Client: What are we starting from, and how does it sit?

Consultant: The target is a thioredoxin from Acidobacteriota, and the binder is an 86-residue minibinder. Every structure and binding effect here is predicted by computation, not measured.

Client: The target sequence is: MNRTRTAALALPLLALVSAGLTAGPAPQRAPVPAATPQELASLLGSGTWVIMEFGGEHCIPCKHMQPVLQDLRDAVGAKAVIRNFWIQDHPDVAQRHKIMLMPTQVVFNPKGEEVFRHMGYFPPAEFHAALQKLGIL

The starting binder is: QKIYKYEFTLYDEVTGKRYRARVARTEHTNESLVGIYDEDGEEVDLVPADFDEDDTDEFLEQLRDDSPDFADLILEDIELVEEIEQ

The two are predicted to dock like this:
Amino acid sequence: MNRTRTAALALPLLALVSAGLTAGPAPQRAPVPAATPQELASLLGSGTWVIMEFGGEHCIPCKHMQPVLQDLRDAVGAKAVIRNFWIQDHPDVAQRHKIMLMPTQVVFNPKGEEVFRHMGYFPPAEFHAALQKLGIL
Amino acid sequence: QKIYKYEFTLYDEVTGKRYRARVARTEHTNESLVGIYDEDGEEVDLVPADFDEDDTDEFLEQLRDDSPDFADLILEDIELVEEIEQ
């Protein structure tokens, strides 16, 4: 004698599925995205400044440019879009833009016109000065 | 820094065709993108290569290794066509 019905209302434990997004240490800053040919085509003449680095993922001076591009992305804010373009994925686009060495930086105005180009590693102070001269910074 | 632009005249003994290779370099080592143009001026290839004007044999080896179509290229001429201070 003694049926004690303990109705444990199991509240469904909302398992906080900590989504399996415990990444290891994050990079200090997000990588600058690479543009597809379609994104490049849609950006040109869209009413925004476009700063494009034509390079390669394994190109050593191109790797040295990545912190420079990340700093410039923060500095330009919404005034310009900054992208990598991987030449080996799309050699026909590099040909159209007459890219002759990696890295090459090309700046397009809001009308999609090329107004500036630099070939090789671009020192941060000189790159910043070029963008000031263009009125982006 | 200075940019040096060269144009090569390349002869294919097998086909009898000539190509122009256009390459740029800086004062330092970079990854050059060699544009190769046919006799009509159409770009027919874009080859990553290291160019050193003091070692053109190594440069030609890189072009030849890129494509079987370039295996029999003979260097006929090299011209420095432009020097830019950037």

Consultant: Binder L33, on the third strand, nestles among target I87 and I99 through M102. Backbone hydrogen bonds link it to target M100, and binder E31 to target M102. Binder K5 and A24 also cover M100. On one flank, both binder termini reach target M119; on the other, binder E43 and L46 meet the target helix at Q95 and P91, respectively.

Client: Is K5F with E31I and A49L an upgrade?

Consultant: No, a large predicted downgrade. K5 lay against target M100 and E31 against target C59 and M102, while A49 had no regular partner. The candidate finds no reliable placement, so contacts cannot identify a culprit.

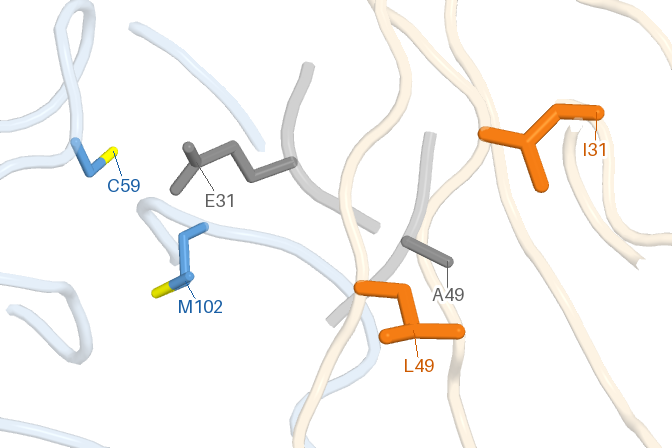
E31I and A49L overlaid on the earlier pose, with old side chains gray, new ones orange, and target C59 and M102 blue. The close-ups each come from a single predicted structure, whose polar contacts are dashed; the description keeps to bonds found in a majority of the models.

Client: Do E31I, L33V and Y37F cost us binding?

Consultant: Yes, the predicted loss is large. Valine shortens the central side chain, and Y37, previously without a steady contact, loses its hydroxyl. No dependable pose emerges to show what matters.

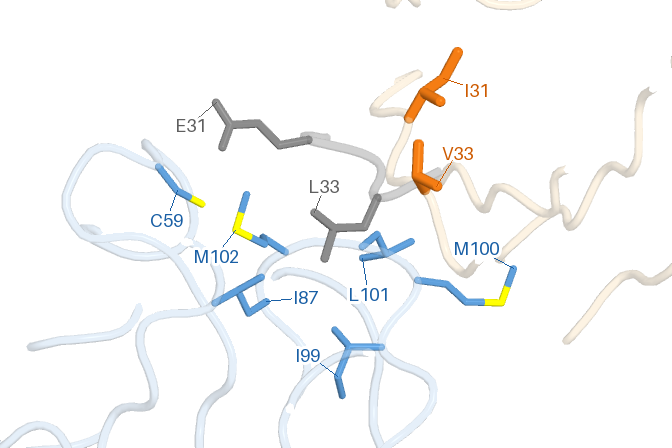
L33V and E31I overlaid on the earlier pose, near target C59, I87 and I99 through M102.

Client: What's the verdict on A24K, E31A and L33Q?

Consultant: Unfavorable: much weaker predicted binding, with an uncertain pose. Putting a charge beside target M100 and an amide into the hydrophobic center could both be costly, but neither is tested alone.

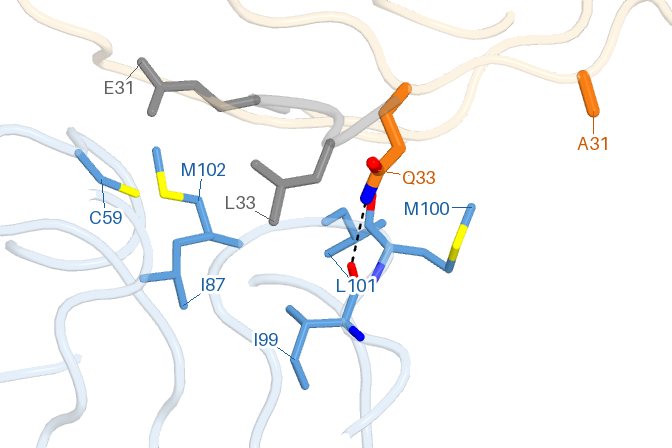
L33Q and E31A near target C59, I87 and I99 through M102.

Client: Which way does binding move with I3T, R22E and L33I?

Consultant: Sharply downward in the prediction. I3 touched target M119, R22 grazed target M100, and L33 filled the center. Their replacements yield no trustworthy pose, leaving the cause open.

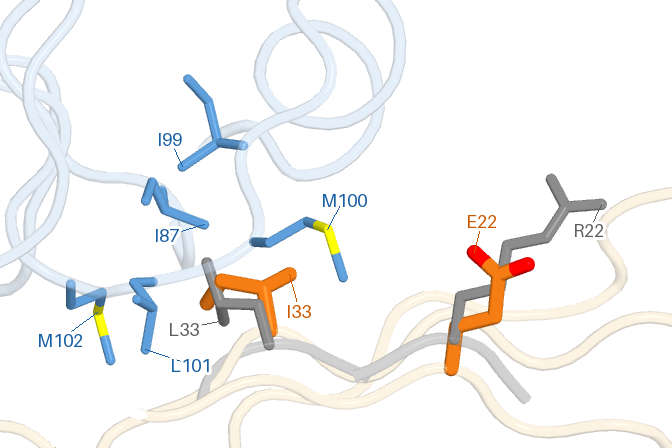
L33I and R22E near target I87 and I99 through M102.

Client: Is E43F an upgrade?

Consultant: Yes, a large predicted upgrade. In this binder loop, glutamate reached only target Q95; phenylalanine spreads over P91, D92 and Q95. Binder L46 also gains target I87 and A94. The ring probably covers the helix better while removing a negative charge near D92. This becomes the current lead.

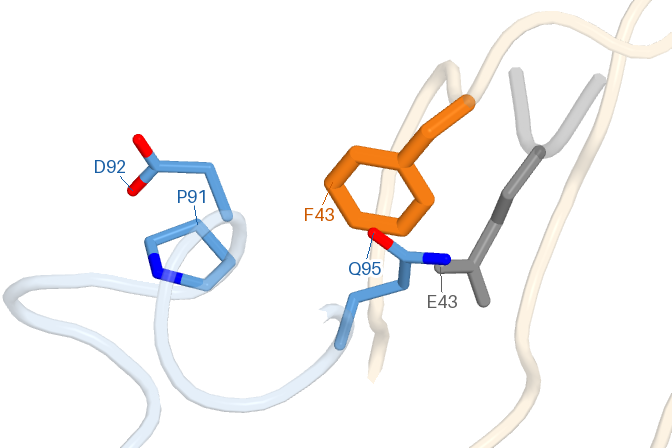
E43F beside target P91, D92 and Q95.

Client: Do K5R, Y37P and F43I cost us anything?

Consultant: Yes, predicted binding falls. R5 still meets target M100, but P37 loses the tyrosine's hydrogen bond to target Q95, and I43 retains only Q95. Reduced helix coverage may be responsible, as may proline disrupting a binder strand.

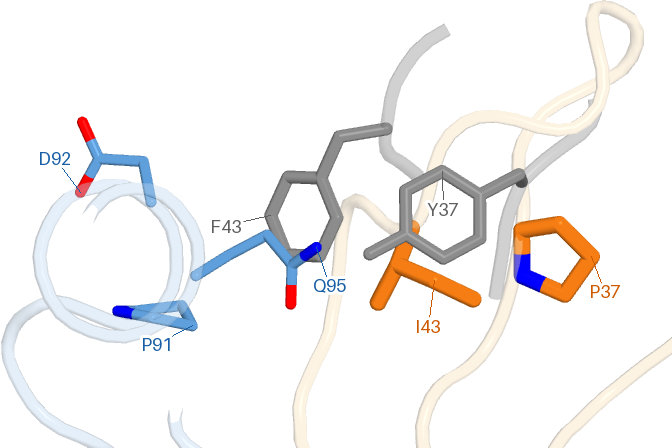
F43I and Y37P near target P91, D92 and Q95.

Client: What's the verdict on Y37L, D45F and Q86E?

Consultant: Strongly unfavorable in the model. Y37 hydrogen-bonded to target Q95, D45 brushed target P91, and Q86 hydrogen-bonded to target H118 and the M119 backbone. Leucine and glutamate lack those side-chain donors, but with no credible pose, that explanation is tentative.

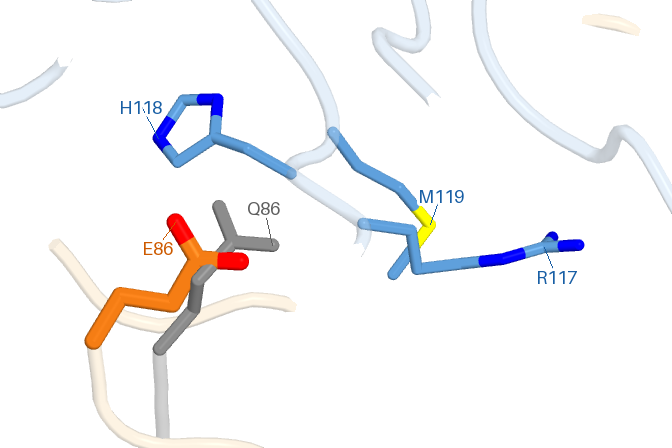
Q86E near target R117, H118 and M119.

Client: Where does binding go with L46T?

Consultant: Far downward, as computed. Leucine on the fourth strand reached target I87 and A94; threonine meets P91 instead. Binder Q1 also loses its bond to the target M119 backbone. This lone change suggests that a short, polar side chain suits this hydrophobic patch poorly.

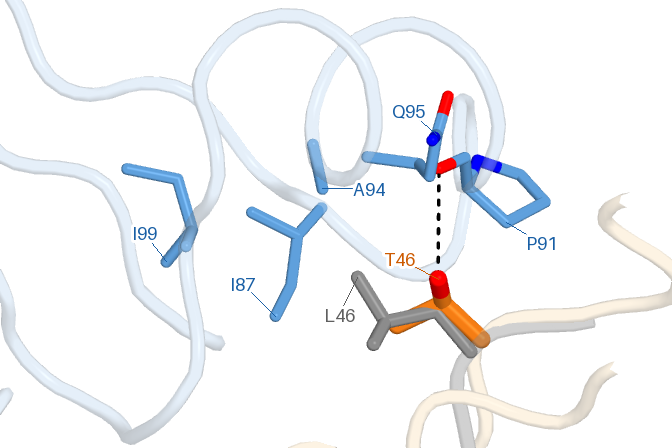
L46T among target I87, P91, A94, Q95 and I99.

Client: Is E31R an upgrade?

Consultant: No, more of a predicted sidegrade. In the current lead, E31 only skims target P61 and L101, and arginine skims L101. Neither engages much, which may explain why reversing the charge matters so little. We keep E31.

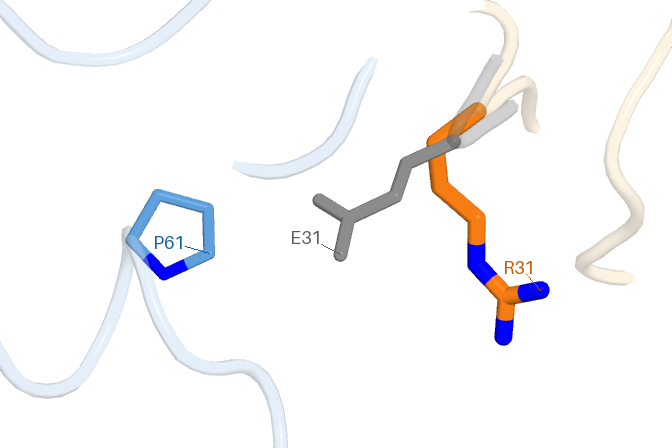
E31R near target P61.

Client: Do A24L, D45E and L46A cost us binding?

Consultant: Yes, the model shows a heavy loss. L24 adds target L101 to M100, but E45 leaves target P91, and A46 loses target I87 and A94. Binder I3, K5 and L33 also shed contacts, though E31 regains some. Shortening position 46 is a plausible cause, echoing L46T.

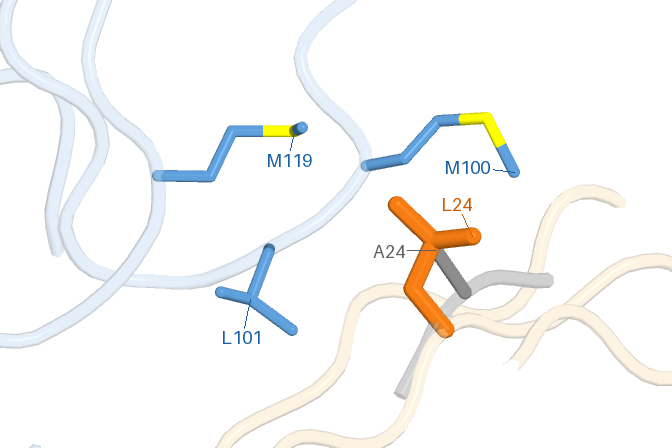
A24L near target M100, L101 and M119.

Client: What's the verdict on I3V, T29P and E31I?

Consultant: Favorable: stronger predicted binding. V3 keeps target M119 but gives up L101. Where T29 had no steady partner, P29 meets target P61 and Y121, bonding to the Y121 backbone. I31 settles against target C59 and M102, restoring the M102 backbone bond. A better-seated loop may outweigh binder L46 slipping off target I87 and A94. All three changes enter the current lead, so E31I's earlier setbacks do not rule it out.

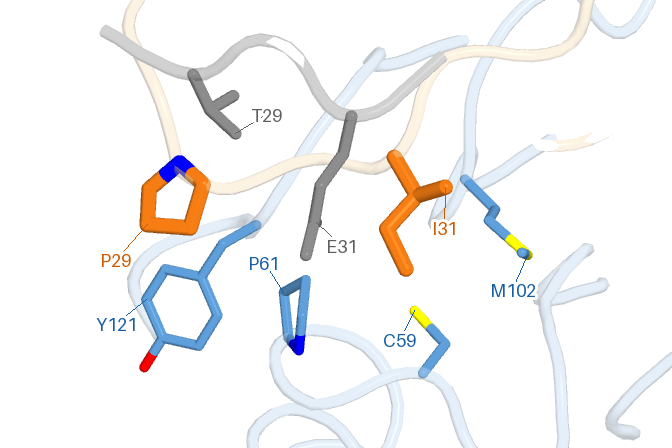
E31I and T29P beside target C59, P61, M102 and Y121.

Client: Which way does binding move with A24L, L33M and F43H?

Consultant: Steeply downward in the prediction. M33 preserves leucine's contacts and L24 adds target M119, but H43 merely brushes target Q95, abandoning P91 and D92. Binder K5 loses target M100, and binder P29 loses its bond to target Y121. Both flanks appear to loosen.

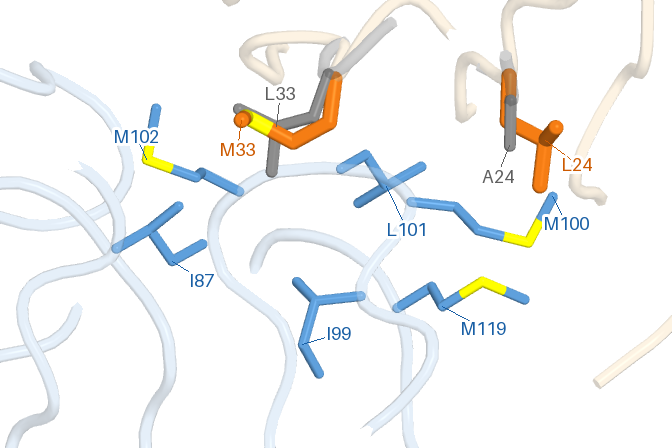
L33M and A24L near target I87, I99 through M102, and M119.

Client: Is A24G with L33F and F43W an upgrade?

Consultant: No, a predicted downgrade. W43 keeps the helix contacts, but G24 hardly reaches target M100, and F33 trades side-chain contact with M100 for target Q88. Binder P29 leaves target P61 and Y121. Extra central bulk may shift the binder, though the changes cannot be separated.

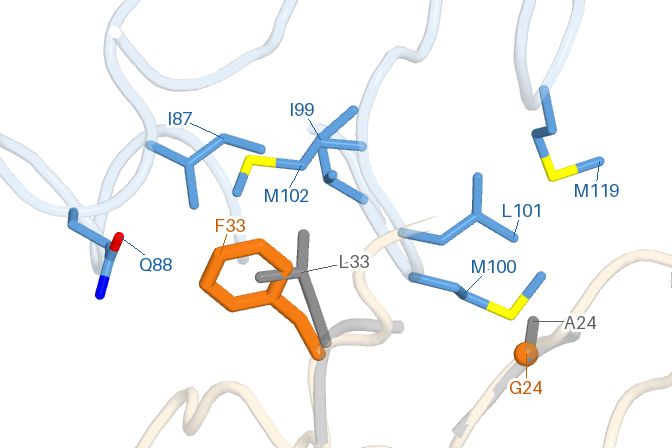
L33F and A24G near target I87, Q88, M100 and L101.

Client: Do R22F, H28W and Q86D cost us anything?

Consultant: Yes, modelled binding weakens. F22 loses target M100. W28 gains target H118 and G120 but forfeits histidine's hydrogen bond to the target Y121 backbone. The shorter D86 keeps its bond to target M119 but no longer rests against H118 and M119. The added aromatic surface apparently does not compensate.

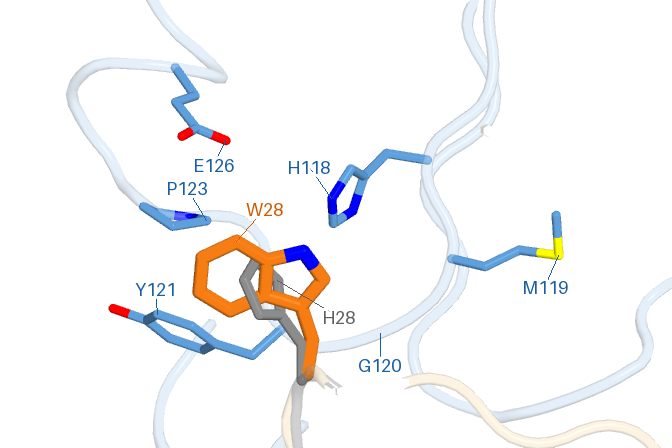
H28W near target H118, G120, Y121 and P123.

Client: What's the verdict on K5A, P29Y and I31F?

Consultant: Unfavorable: much weaker predicted binding. F31 keeps isoleucine's contacts and adds target P61. However, A5 loses target M100, and Y29 only grazes target P61 and Y121, without the backbone bond. Proline's rigidity may have helped hold that loop in place.

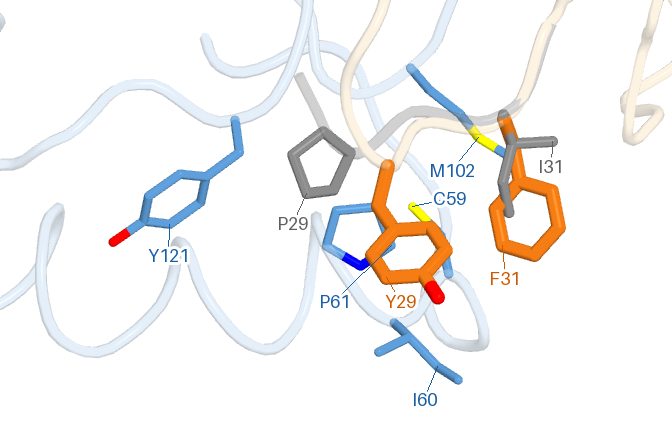
I31F and P29Y near target C59, P61, M102 and Y121.

Client: Where does binding go with N30A, L33V and G35L?

Consultant: Upward, the model predicts. A30 touches target L101 more lightly than asparagine did. V33 keeps the central contacts and adds target I99. L35 reaches target Q95, K98 and M100, where glycine offered nothing, and binder L46 regains target I87. Valine suits a strand and leucine plausibly fills a gap, but the credit is shared. All three join the current lead, although L33V fared badly in different company.

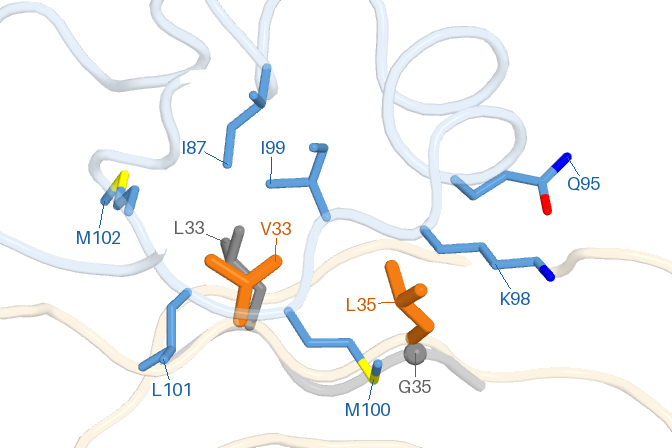
L33V and G35L against target I87, Q95, K98, M100 and M102.

Client: Is L60I an upgrade?

Consultant: No, a predicted sidegrade. This position on the binder's helix makes no steady target contact with either side chain, so little effect is unsurprising. L60 stays.

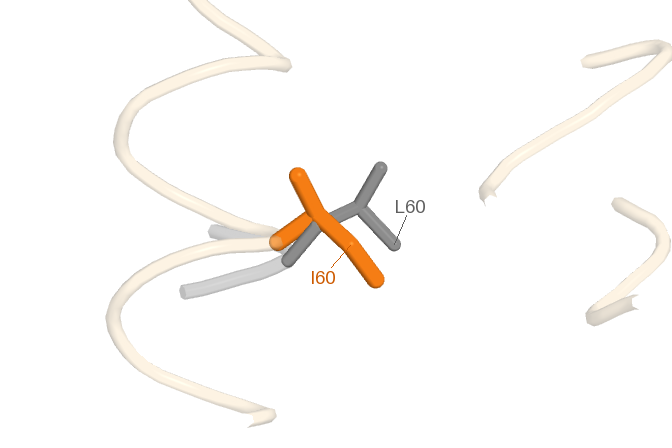
L60I, with no target residue close enough to draw.

Client: Which design is best overall?

Consultant: The current lead, carrying I3V, T29P, N30A, E31I, L33V, G35L and E43F. It has a confidently modelled interface and far better predicted binding than the start.

Its sequence is: QKVYKYEFTLYDEVTGKRYRARVARTEHPAISVVLIYDEDGEFVDLVPADFDEDDTDEFLEQLRDDSPDFADLILEDIELVEEIEQ

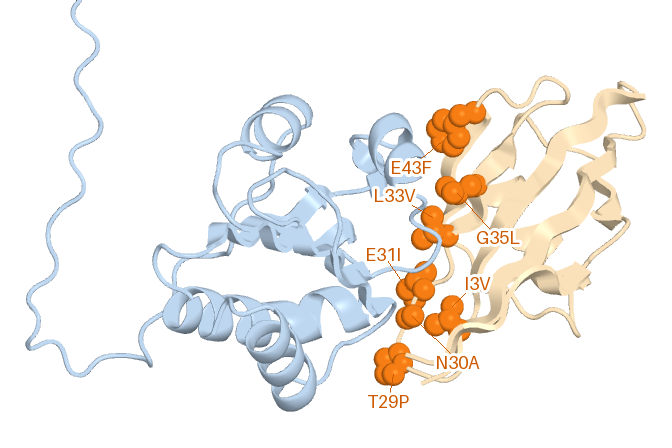
The final complex, with the target pale blue, the binder pale orange and the changed side chains as orange spheres.

Client: So what does this target want from a binder?

Consultant: The predictions favor hydrophobic coverage around backbone hydrogen bonds. At the center, binder I31 and V33 bond to target M102 and M100, with K5, A24 and L35 helping cover M100. On one flank, binder P29 meets target Y121, V3 meets M119, and the Q86 amide bonds near H118 and M119. On the target helix, the predictions favor phenylalanine at binder 43 and leucine at 46, with Y37 hydrogen-bonding to Q95. Those first two preferences have the clearest support, since each is tested alone.

They argue against a short, polar residue at binder 46 or a return to glutamate at 43. More tentatively, they disfavor bulky or polar side chains at 33, replacing P29, and making Q86 acidic. Those cautions come from combined changes, and as E31I and L33V show, a change can fare differently in a new background.